The target is nucleic acid binding protein 2, from Sarcopterygii.

Target sequence: LLKMTTETFVKDIKPGLKNLNVIFIVLETEQRNISKTKDGHEVRTCKVADKTGSINISVWDDIGSLIQPGDIIRLTKGYASVFKGCLTLYTGRGGDLQKIGE

Starting nanobody, numbered sequentially along the chain: QVQLVESGGGSVQPGESLRLSCQASGRISDLSGVAWYRQAPGKQRELVARISSTGSPAYGDSAWGRFTISRDNTRNTVYLQMTSLNVEDTAVYYCNGEKYLGLSRYNYEEYWGRGTQVTVSS

Co-folded model of the target and the binder:
Amino acid sequence: LLKMTTETFVKDIKPGLKNLNVIFIVLETEQRNISKTKDGHEVRTCKVADKTGSINISVWDDIGSLIQPGDIIRLTKGYASVFKGCLTLYTGRGGDLQKIGE
Amino acid sequence: QVQLVESGGGSVQPGESLRLSCQASGRISDLSGVAWYRQAPGKQRELVARISSTGSPAYGDSAWGRFTISRDNTRNTVYLQMTSLNVEDTAVYYCNGEKYLGLSRYNYEEYWGRGTQVTVSS
């Protein structure tokens, strides 16, 4: 068995939290209103959820096309911030985003 | 594994146009994005333009309104059409490609060409 880290429930995620470990299911992927970084990478949001609530997650470039509604994903070393009025998860440096089921 | 080769650079006068080409040894459609960067002597490398795997372009501040990026998957090539060139556009232009290996934005391979010189002088 892999060593388990402490997971945070969506309801407990607040702006400014770092080093988050979250497991969620993908509800929908945004295909419009894509923002861009200074390096020209496209960034879009996806809506994800666990048993306690829903939250957005930021995905880069065509990574969003690699995930589908129903996928179960684990975020490690994530952080939370507000983007366009919505609480949003991001993958931090040294973190990972892994499909663990569907 | 992917080699990127730039061509089309050269010397031109202000106001003239050039078209740069970046040809890939593998399938260019396998890259998540292809970008042009440039670096002038004494300056940091900067983004000029990027085109996504679906053909969506993005432009850096220096290129806005003057340059057009496009891709031709059948020729395995990305083009940078540069118009209204000025002396400040003098730089080495580099082709860059990225390929994600997983769902983390930090898990990718990156490929760089050797660059092509563009010189704008009167």
């Amino acid at each position: 068995l892999l060593k388990m880290t402490t997971e945070t429930f969506v309801k407990d995620i607040k702006p400014g939290l770092k080093n988050l470990n979250v497991i969620f299911i993908v509800l929908e992927t945004e295909q419009r209103n894509i923002s861009k970084t200074k390096d020209g990478h496209e960034v879009r949001t996806c809506k994800v959820a666990d048993k306690t609530g829903s939250i957005n997650i930021s995905v880069w470039d065509d990574i969003g096309s690699l995930i589908q509604p129903g996928d179960i994903i684990r975020l490690t070393k994530g952080y939370a911030s507000v983007f366009k009025g919505c609480l949003t998860l991001y993958t931090g440096r040294g973190g990972d985003l892994q499909k663990i089921g569907e | 594994q992917v080699q990127l080769v730039e061509s089309g650079g050269g010397s031109v006068q202000p106001g003239e146009s050039l078209r740069l080409s970046c040809q890939a040894s593998g399938r260019i459609s396998d890259l998540s994005g292809v970008a042009w960067y440039r670096q002038a002597p004494g300056k940091q490398r900067e983004l000029v333009a990027r085109i996504s795997s679906t053909g969506s372009p993005a432009y850096g501040d220096s290129a806005w309104g003057r340059f057009t990026i496009s891709r031709d998957n059948t020729r395995n090539t990305v083009y940078l059409q540069m118009t209204s060139l000025n002396v400040e556009d003098t730089a080495v232009y580099y082709c860059n490609g990225e390929k994600y290996l997983g769902l983390s934005r930090y898990n990718y391979e990156e490929y760089w060409g050797r660059g092509t010189q563009v010189t704008v002088s009167s």

All structures and effects on binding here are computed, not measured, and reflect how a structure prediction model judges the interface.

## Trial 1

What does R105T do in CDR3 of the starting nanobody?

Prediction: Binding is greatly reduced. Arg105 lies against the target's Trp60, whereas the threonine variant cannot be placed with confidence. A short, branched side chain may not reach that ring.

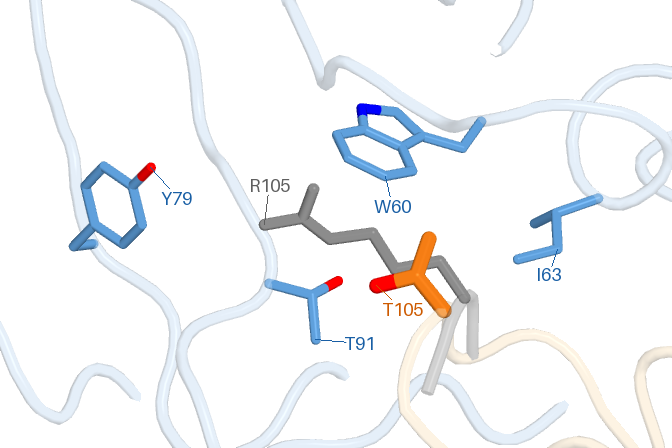
R105T near target Trp60, Ile63, Tyr79 and Thr91, with the old side chain gray, the new one orange and target residues blue. The close-ups each come from a single predicted structure, whose polar contacts are dashed; some don't hold up in repeat predictions, and the text doesn't count them.

## Trial 2

And the mutation R105Y?

Prediction: Affinity again falls steeply, and no reliable pose emerges. Tyrosine is larger than threonine but rigid, so lying along the target's Trp60 may take flexibility as well as length.

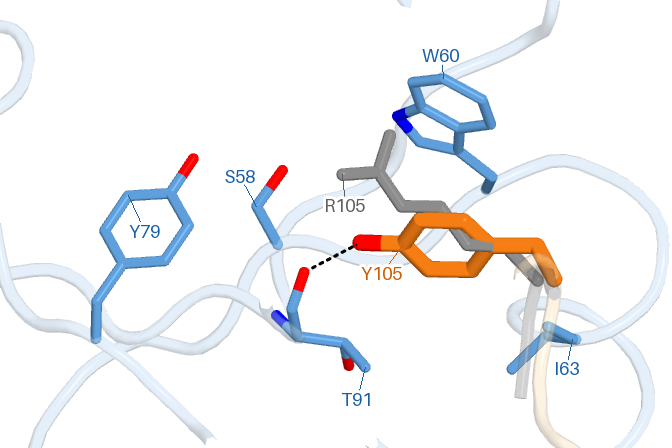
R105Y with target Trp60, Tyr79 and Thr91.

## Trial 3

How does P57V in CDR2 fare together with E98I in CDR3?

Prediction: Binding is essentially unchanged. Val57 keeps proline's backbone hydrogen bond to target Lys36. Ile98 removes a negative charge near target Asp61 but gives up glutamate's hydrogen bond to target His41, which it only grazes. These effects may cancel, and the starting design remains the running best.

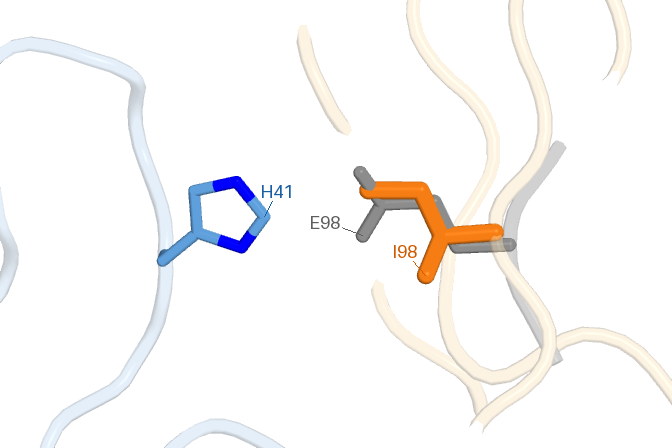
E98I beside target His41.

## Trial 4

What follows from pairing E98R and L103W in CDR3?

Prediction: Affinity increases, and this becomes the running best. Leu103 rests on the target's Ile63, Leu66, Ile67 and Leu97; tryptophan covers that hydrophobic patch and extends to Ile73 and Lys99. Arg98 sits against target His41, without glutamate's hydrogen bond or its likely repulsion from Asp61. The binder's Arg50 and Arg105 gain hydrogen bonds to target His41 and Tyr79, respectively. This trial alone cannot divide the credit.

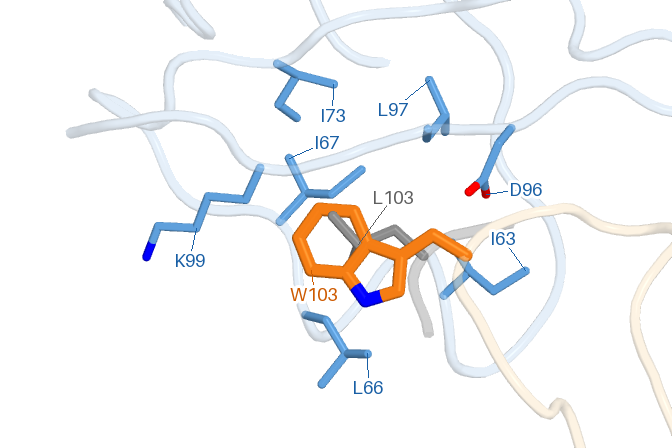
L103W among target Ile63, Leu66, Ile67, Ile73, Leu97 and Lys99.

## Trial 5

What happens with S32N in CDR1?

Prediction: Binding is sharply reduced. Ser32 only brushes the target's Asp61 and Asp62, while asparagine presses against Asp62 and hydrogen-bonds to it. The contacts look better, so they do not explain the loss.

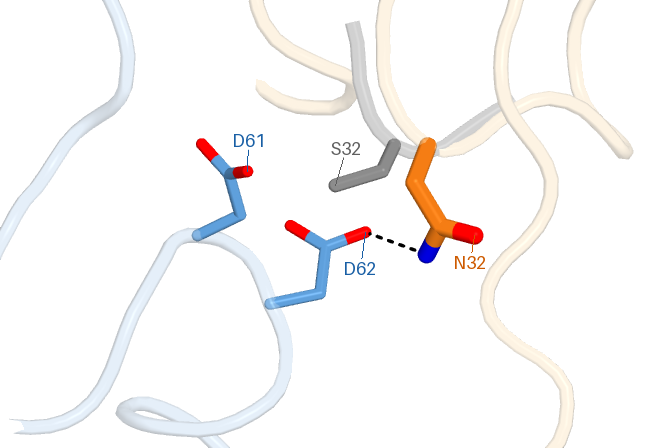
S32N next to target Asp61 and Asp62.

## Trial 6

What is the effect of Y100F in CDR3?

Prediction: Affinity drops heavily, with no dependable pose. Tyr100 contacts the target's Asp61 and Ile63 and hydrogen-bonds to Asp61. Phenylalanine lacks only the hydroxyl, which suggests that this bond is an anchor.

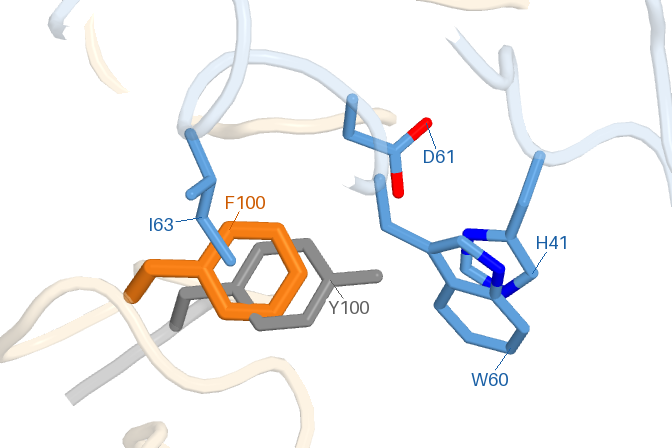
Y100F with target Asp61 and Ile63.

## Trial 7

How does CDR2 respond to R50Y with S56W?

Prediction: Binding is much reduced. In the running best, Arg50 hydrogen-bonds to target His41 and the Asp39 backbone, and Ser56 to target Lys36. The variant has no trustworthy pose. Bulky rings may suit this polar surface poorly, though either mutation could be responsible.

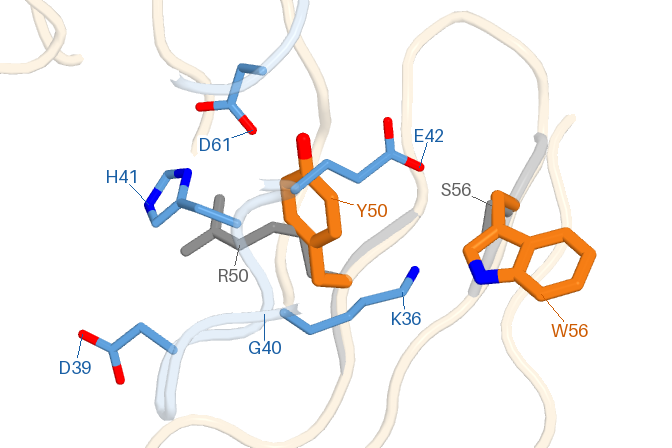
R50Y and S56W laid onto the earlier design's pose, near target Lys36, Asp39 and His41.

## Trial 8

What does G102S do in CDR3?

Prediction: Binding is improved, so Ser102 joins the running best. Glycine makes only glancing contact with target Ile63, while serine hydrogen-bonds to target Asp96, plausibly securing the loop with little added bulk. The binder's Ser32 also gains a bond to the target's Asp62 backbone, although Ser104 loses one to the Gly95 backbone.

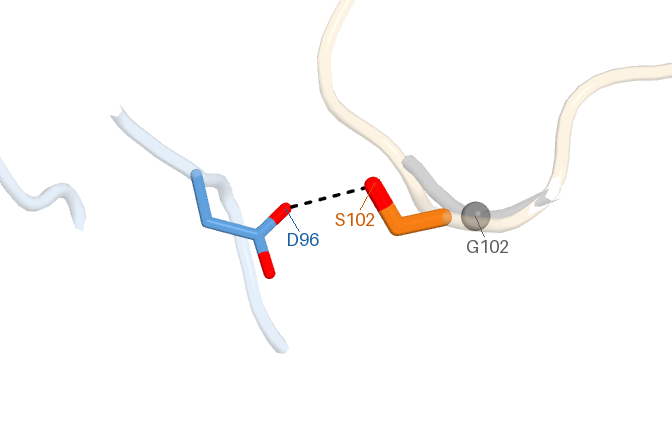
G102S beside target Asp96.

## Trial 9

What about S32K in CDR1 with S52N in CDR2?

Prediction: There is a large decrease in affinity. Lys32 still touches target Asp62 but loses serine's bond to its backbone and forms no salt bridge. Asn52 hydrogen-bonds to target Glu42, which serine scarcely reaches, yet the binder's Arg50 and Ser56 lose their bonds to target His41 and Lys36. Either larger side chain may disturb the fit.

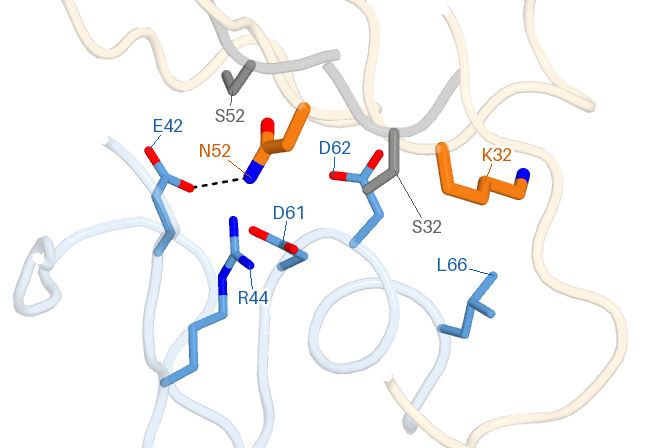
S32K and S52N near target Glu42, Asp61 and Asp62.

## Trial 10

How does S52D fare by itself?

Prediction: Binding is strongly reduced. Where serine hardly meets the target's Glu42, aspartate brings a like charge against it. The binder's Ser56 and Pro57 both lose hydrogen bonds to target Lys36, consistent with repulsion or crowding shifting CDR2.

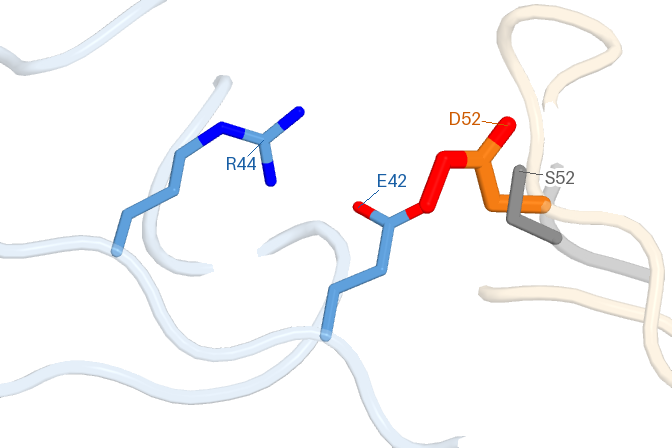
S52D with target Glu42 and Arg44.

## Trial 11

What does R105M do to the running best?

Prediction: Affinity decreases. Methionine keeps the contact with target Trp60 but cannot reproduce arginine's hydrogen bonds to target Tyr79 and the Thr91 backbone. A long, flexible chain seems to do part of the job, with arginine's polar tip supplying the rest.

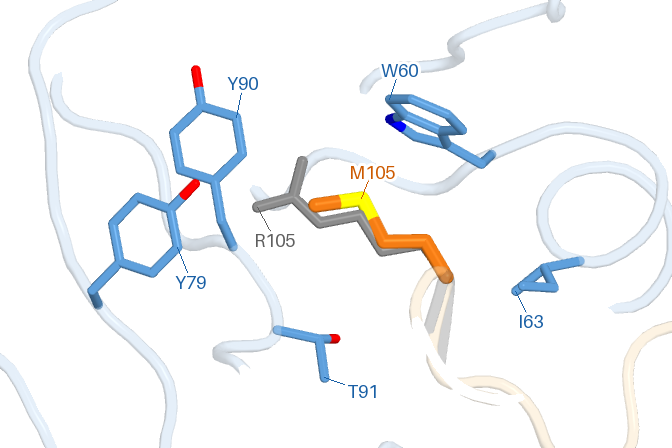
R105M near target Trp60, Tyr79 and Thr91.

## Trial 12

What happens when W103L restores the original leucine?

Prediction: Binding is reduced. Leucine holds the target's Ile63, Leu66, Ile67 and Leu97 but falls short of Ile73 and Lys99, and the binder's Ser32 and Ser53 lose their bonds to target Asp62. This isolates a contribution from tryptophan, probably through fuller coverage of the patch.

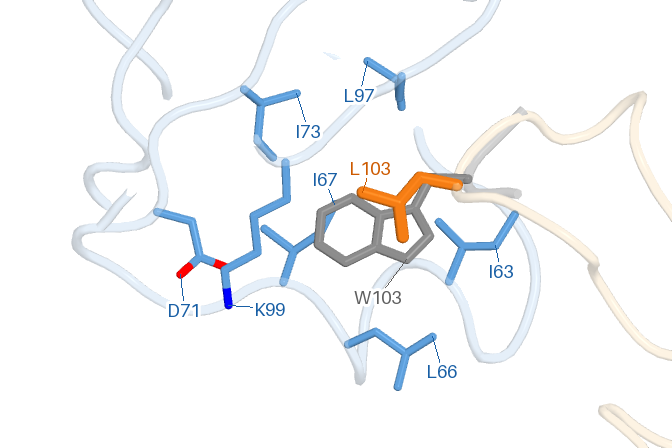
W103L among target Ile63, Leu66, Ile67, Ile73, Leu97 and Lys99.

## Trial 13

What comes of combining S32Y and S52L?

Prediction: Affinity decreases substantially. Tyr32 leans on target Asp62 without serine's bond to its backbone, and Leu52 sits against target Glu42 and Asp61. Placing a hydrocarbon side chain against carboxylates may be costly, though the mutations are not separated here. A new salt bridge from binder Arg50 to target Asp39 does not compensate.

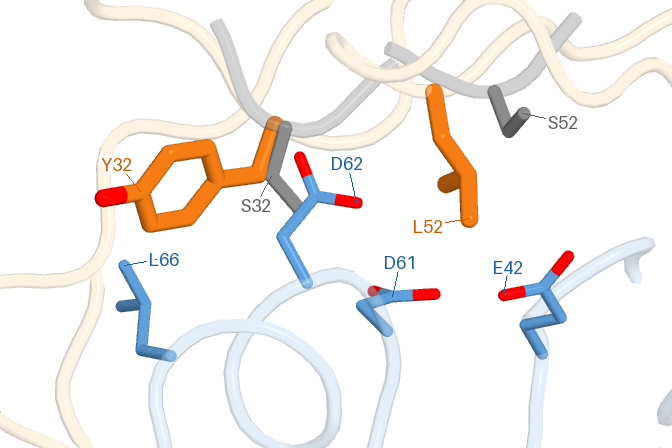
S32Y and S52L near target Glu42, Asp61 and Asp62.

## Trial 14

And Y100F together with Y106V in CDR3?

Prediction: Binding is greatly reduced, and the pose is uncertain. Phe100 lacks the hydroxyl that can bond to target Asp61, and Val106 replaces a ring resting on target Gly92 and Arg93. Y100F alone already causes a large predicted loss, so little can be learned about Val106.

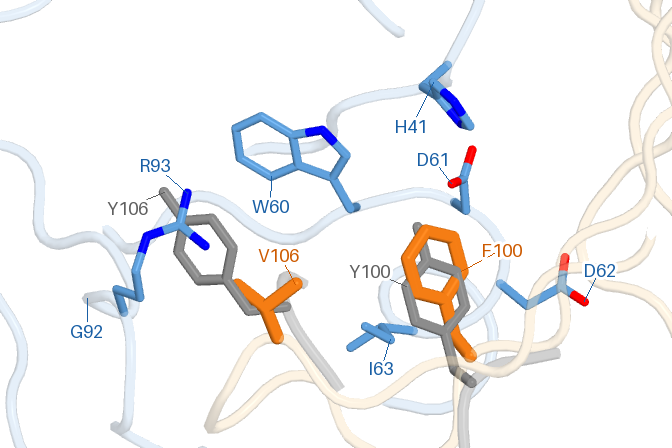
Y100F and Y106V laid onto the earlier design's pose, near target Asp61, Ile63, Gly92 and Arg93.

## Trial 15

What follows when R98E brings back the original glutamate?

Prediction: Affinity decreases. Glu98 hydrogen-bonds to target His41, which arginine simply lies against, but it returns a negative charge near target Asp61. The binder's Arg50 also loses its bond to His41. Arginine therefore contributes in its own right, probably because its charge complements this acidic area.

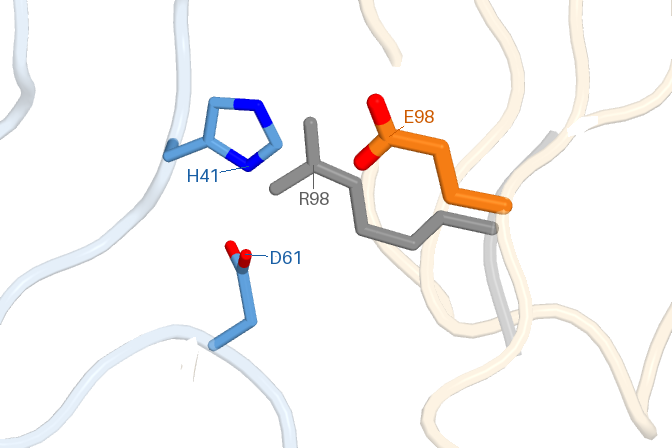
R98E with target His41 and Asp61.

## Trial 16

How does the interface take W103Q?

Prediction: Binding is reduced by a wide margin. Glutamine retains the target's Ile63, Leu66 and Leu97 and gains a backbone hydrogen bond to Asp96, but loses Ile67, Ile73 and Lys99. Tryptophan, then leucine, then glutamine is the order expected if this patch rewards both size and hydrophobicity.

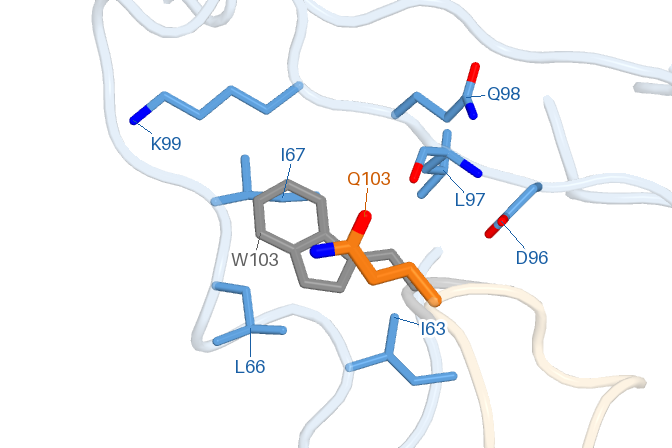
W103Q among target Ile63, Leu66, Ile67, Asp96, Leu97 and Lys99.

## Trial 17

What is the result of S32L with S102V?

Prediction: Affinity falls far, and no convincing pose is found. The serines hydrogen-bond to the target's Asp62 backbone and Asp96, respectively, and neither replacement side chain can do so. Either loss could account for the result.

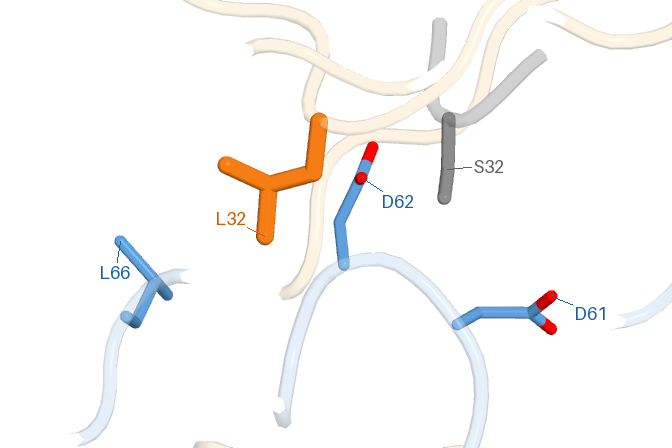
S32L beside target Asp61, Asp62 and Leu66.

## Trial 18

What does Y100R do in CDR3?

Prediction: Binding is reduced. Arginine keeps contact with target Ile63 but trades tyrosine's hydrogen bond to Asp61 for a salt bridge to Asp62, while the binder's Ser32 and Ser53 lose their bonds to Asp62. It may be competing with them. The loss is milder than with phenylalanine, perhaps because arginine can still engage an aspartate.

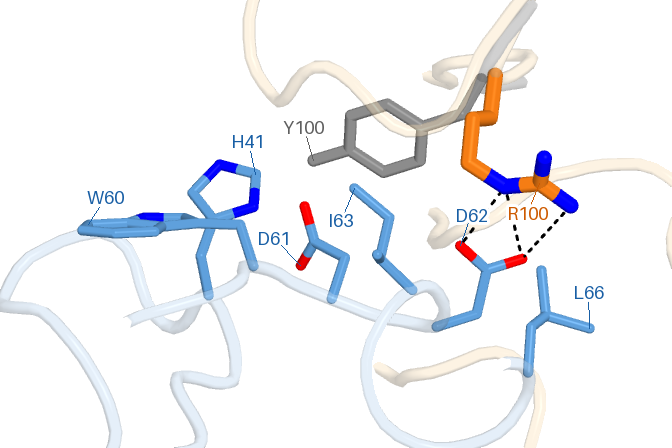
Y100R near target Asp61, Asp62 and Ile63.

## Trial 19

What happens with S104G in CDR3?

Prediction: Affinity increases, making this the running best. Serine rests against target Asp96, whereas glycine hydrogen-bonds to it through the backbone. The binder's Arg98 gains a salt bridge to target Asp61, although Arg105 loses its bond to the target's Thr91 backbone. Glycine's backbone freedom may let the loop settle more favorably.

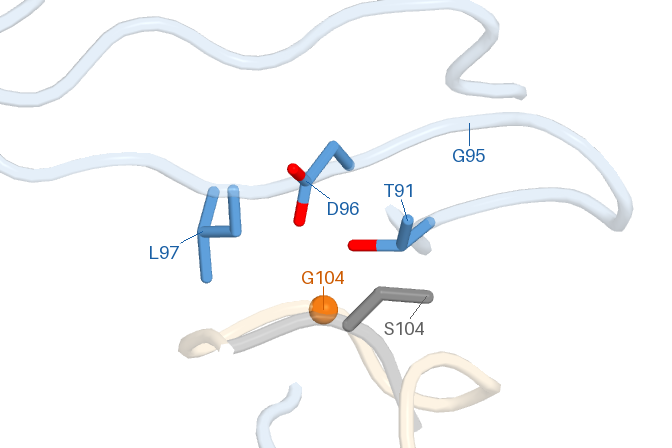
S104G with target Gly95, Asp96 and Leu97.

## The resulting design

The best design overall carries E98R, G102S, L103W and S104G, all in CDR3. Its modelled interface is confident, and its predicted binding is greatly improved over the start.

Final sequence: QVQLVESGGGSVQPGESLRLSCQASGRISDLSGVAWYRQAPGKQRELVARISSTGSPAYGDSAWGRFTISRDNTRNTVYLQMTSLNVEDTAVYYCNGRKYLSWGRYNYEEYWGRGTQVTVSS

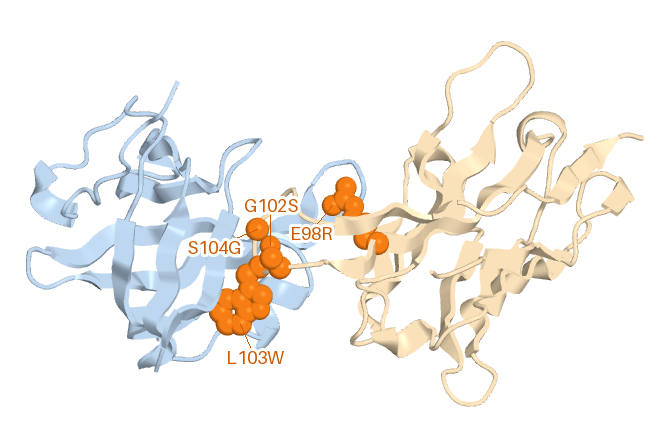
The final complex, with the target pale blue, the binder pale orange and side chains that differ from the start as orange spheres.

## What does this target want from a binder?

The predictions favor a large hydrophobic side chain, best filled here by Trp103, on the target patch formed by Ile63, Leu66, Ile67, Ile73 and Leu97. Its neighbors do best small, with Ser102 and the Gly104 backbone bonding to target Asp96. Arg105 supplies a long, flexible chain for target Trp60 and a polar tip for Tyr79.

Around the target's acidic Asp61 and Asp62, the predictions favor Tyr100 with its hydroxyl, a positive Arg98, and a small Ser32. In CDR2 they favor keeping Ser52, along with Arg50 and Ser56 facing target Asp39, His41 and Lys36, though the last two binder residues are tested only together.

They disfavor negative charge near target Glu42 or Asp61, a smaller or polar residue at binder position 103, and short or rigid residues at 105. Every variant that enlarges binder position 32 or 52 has much lower predicted affinity, even when it adds a hydrogen bond or salt bridge, so a new contact needs to be weighed against what it may displace.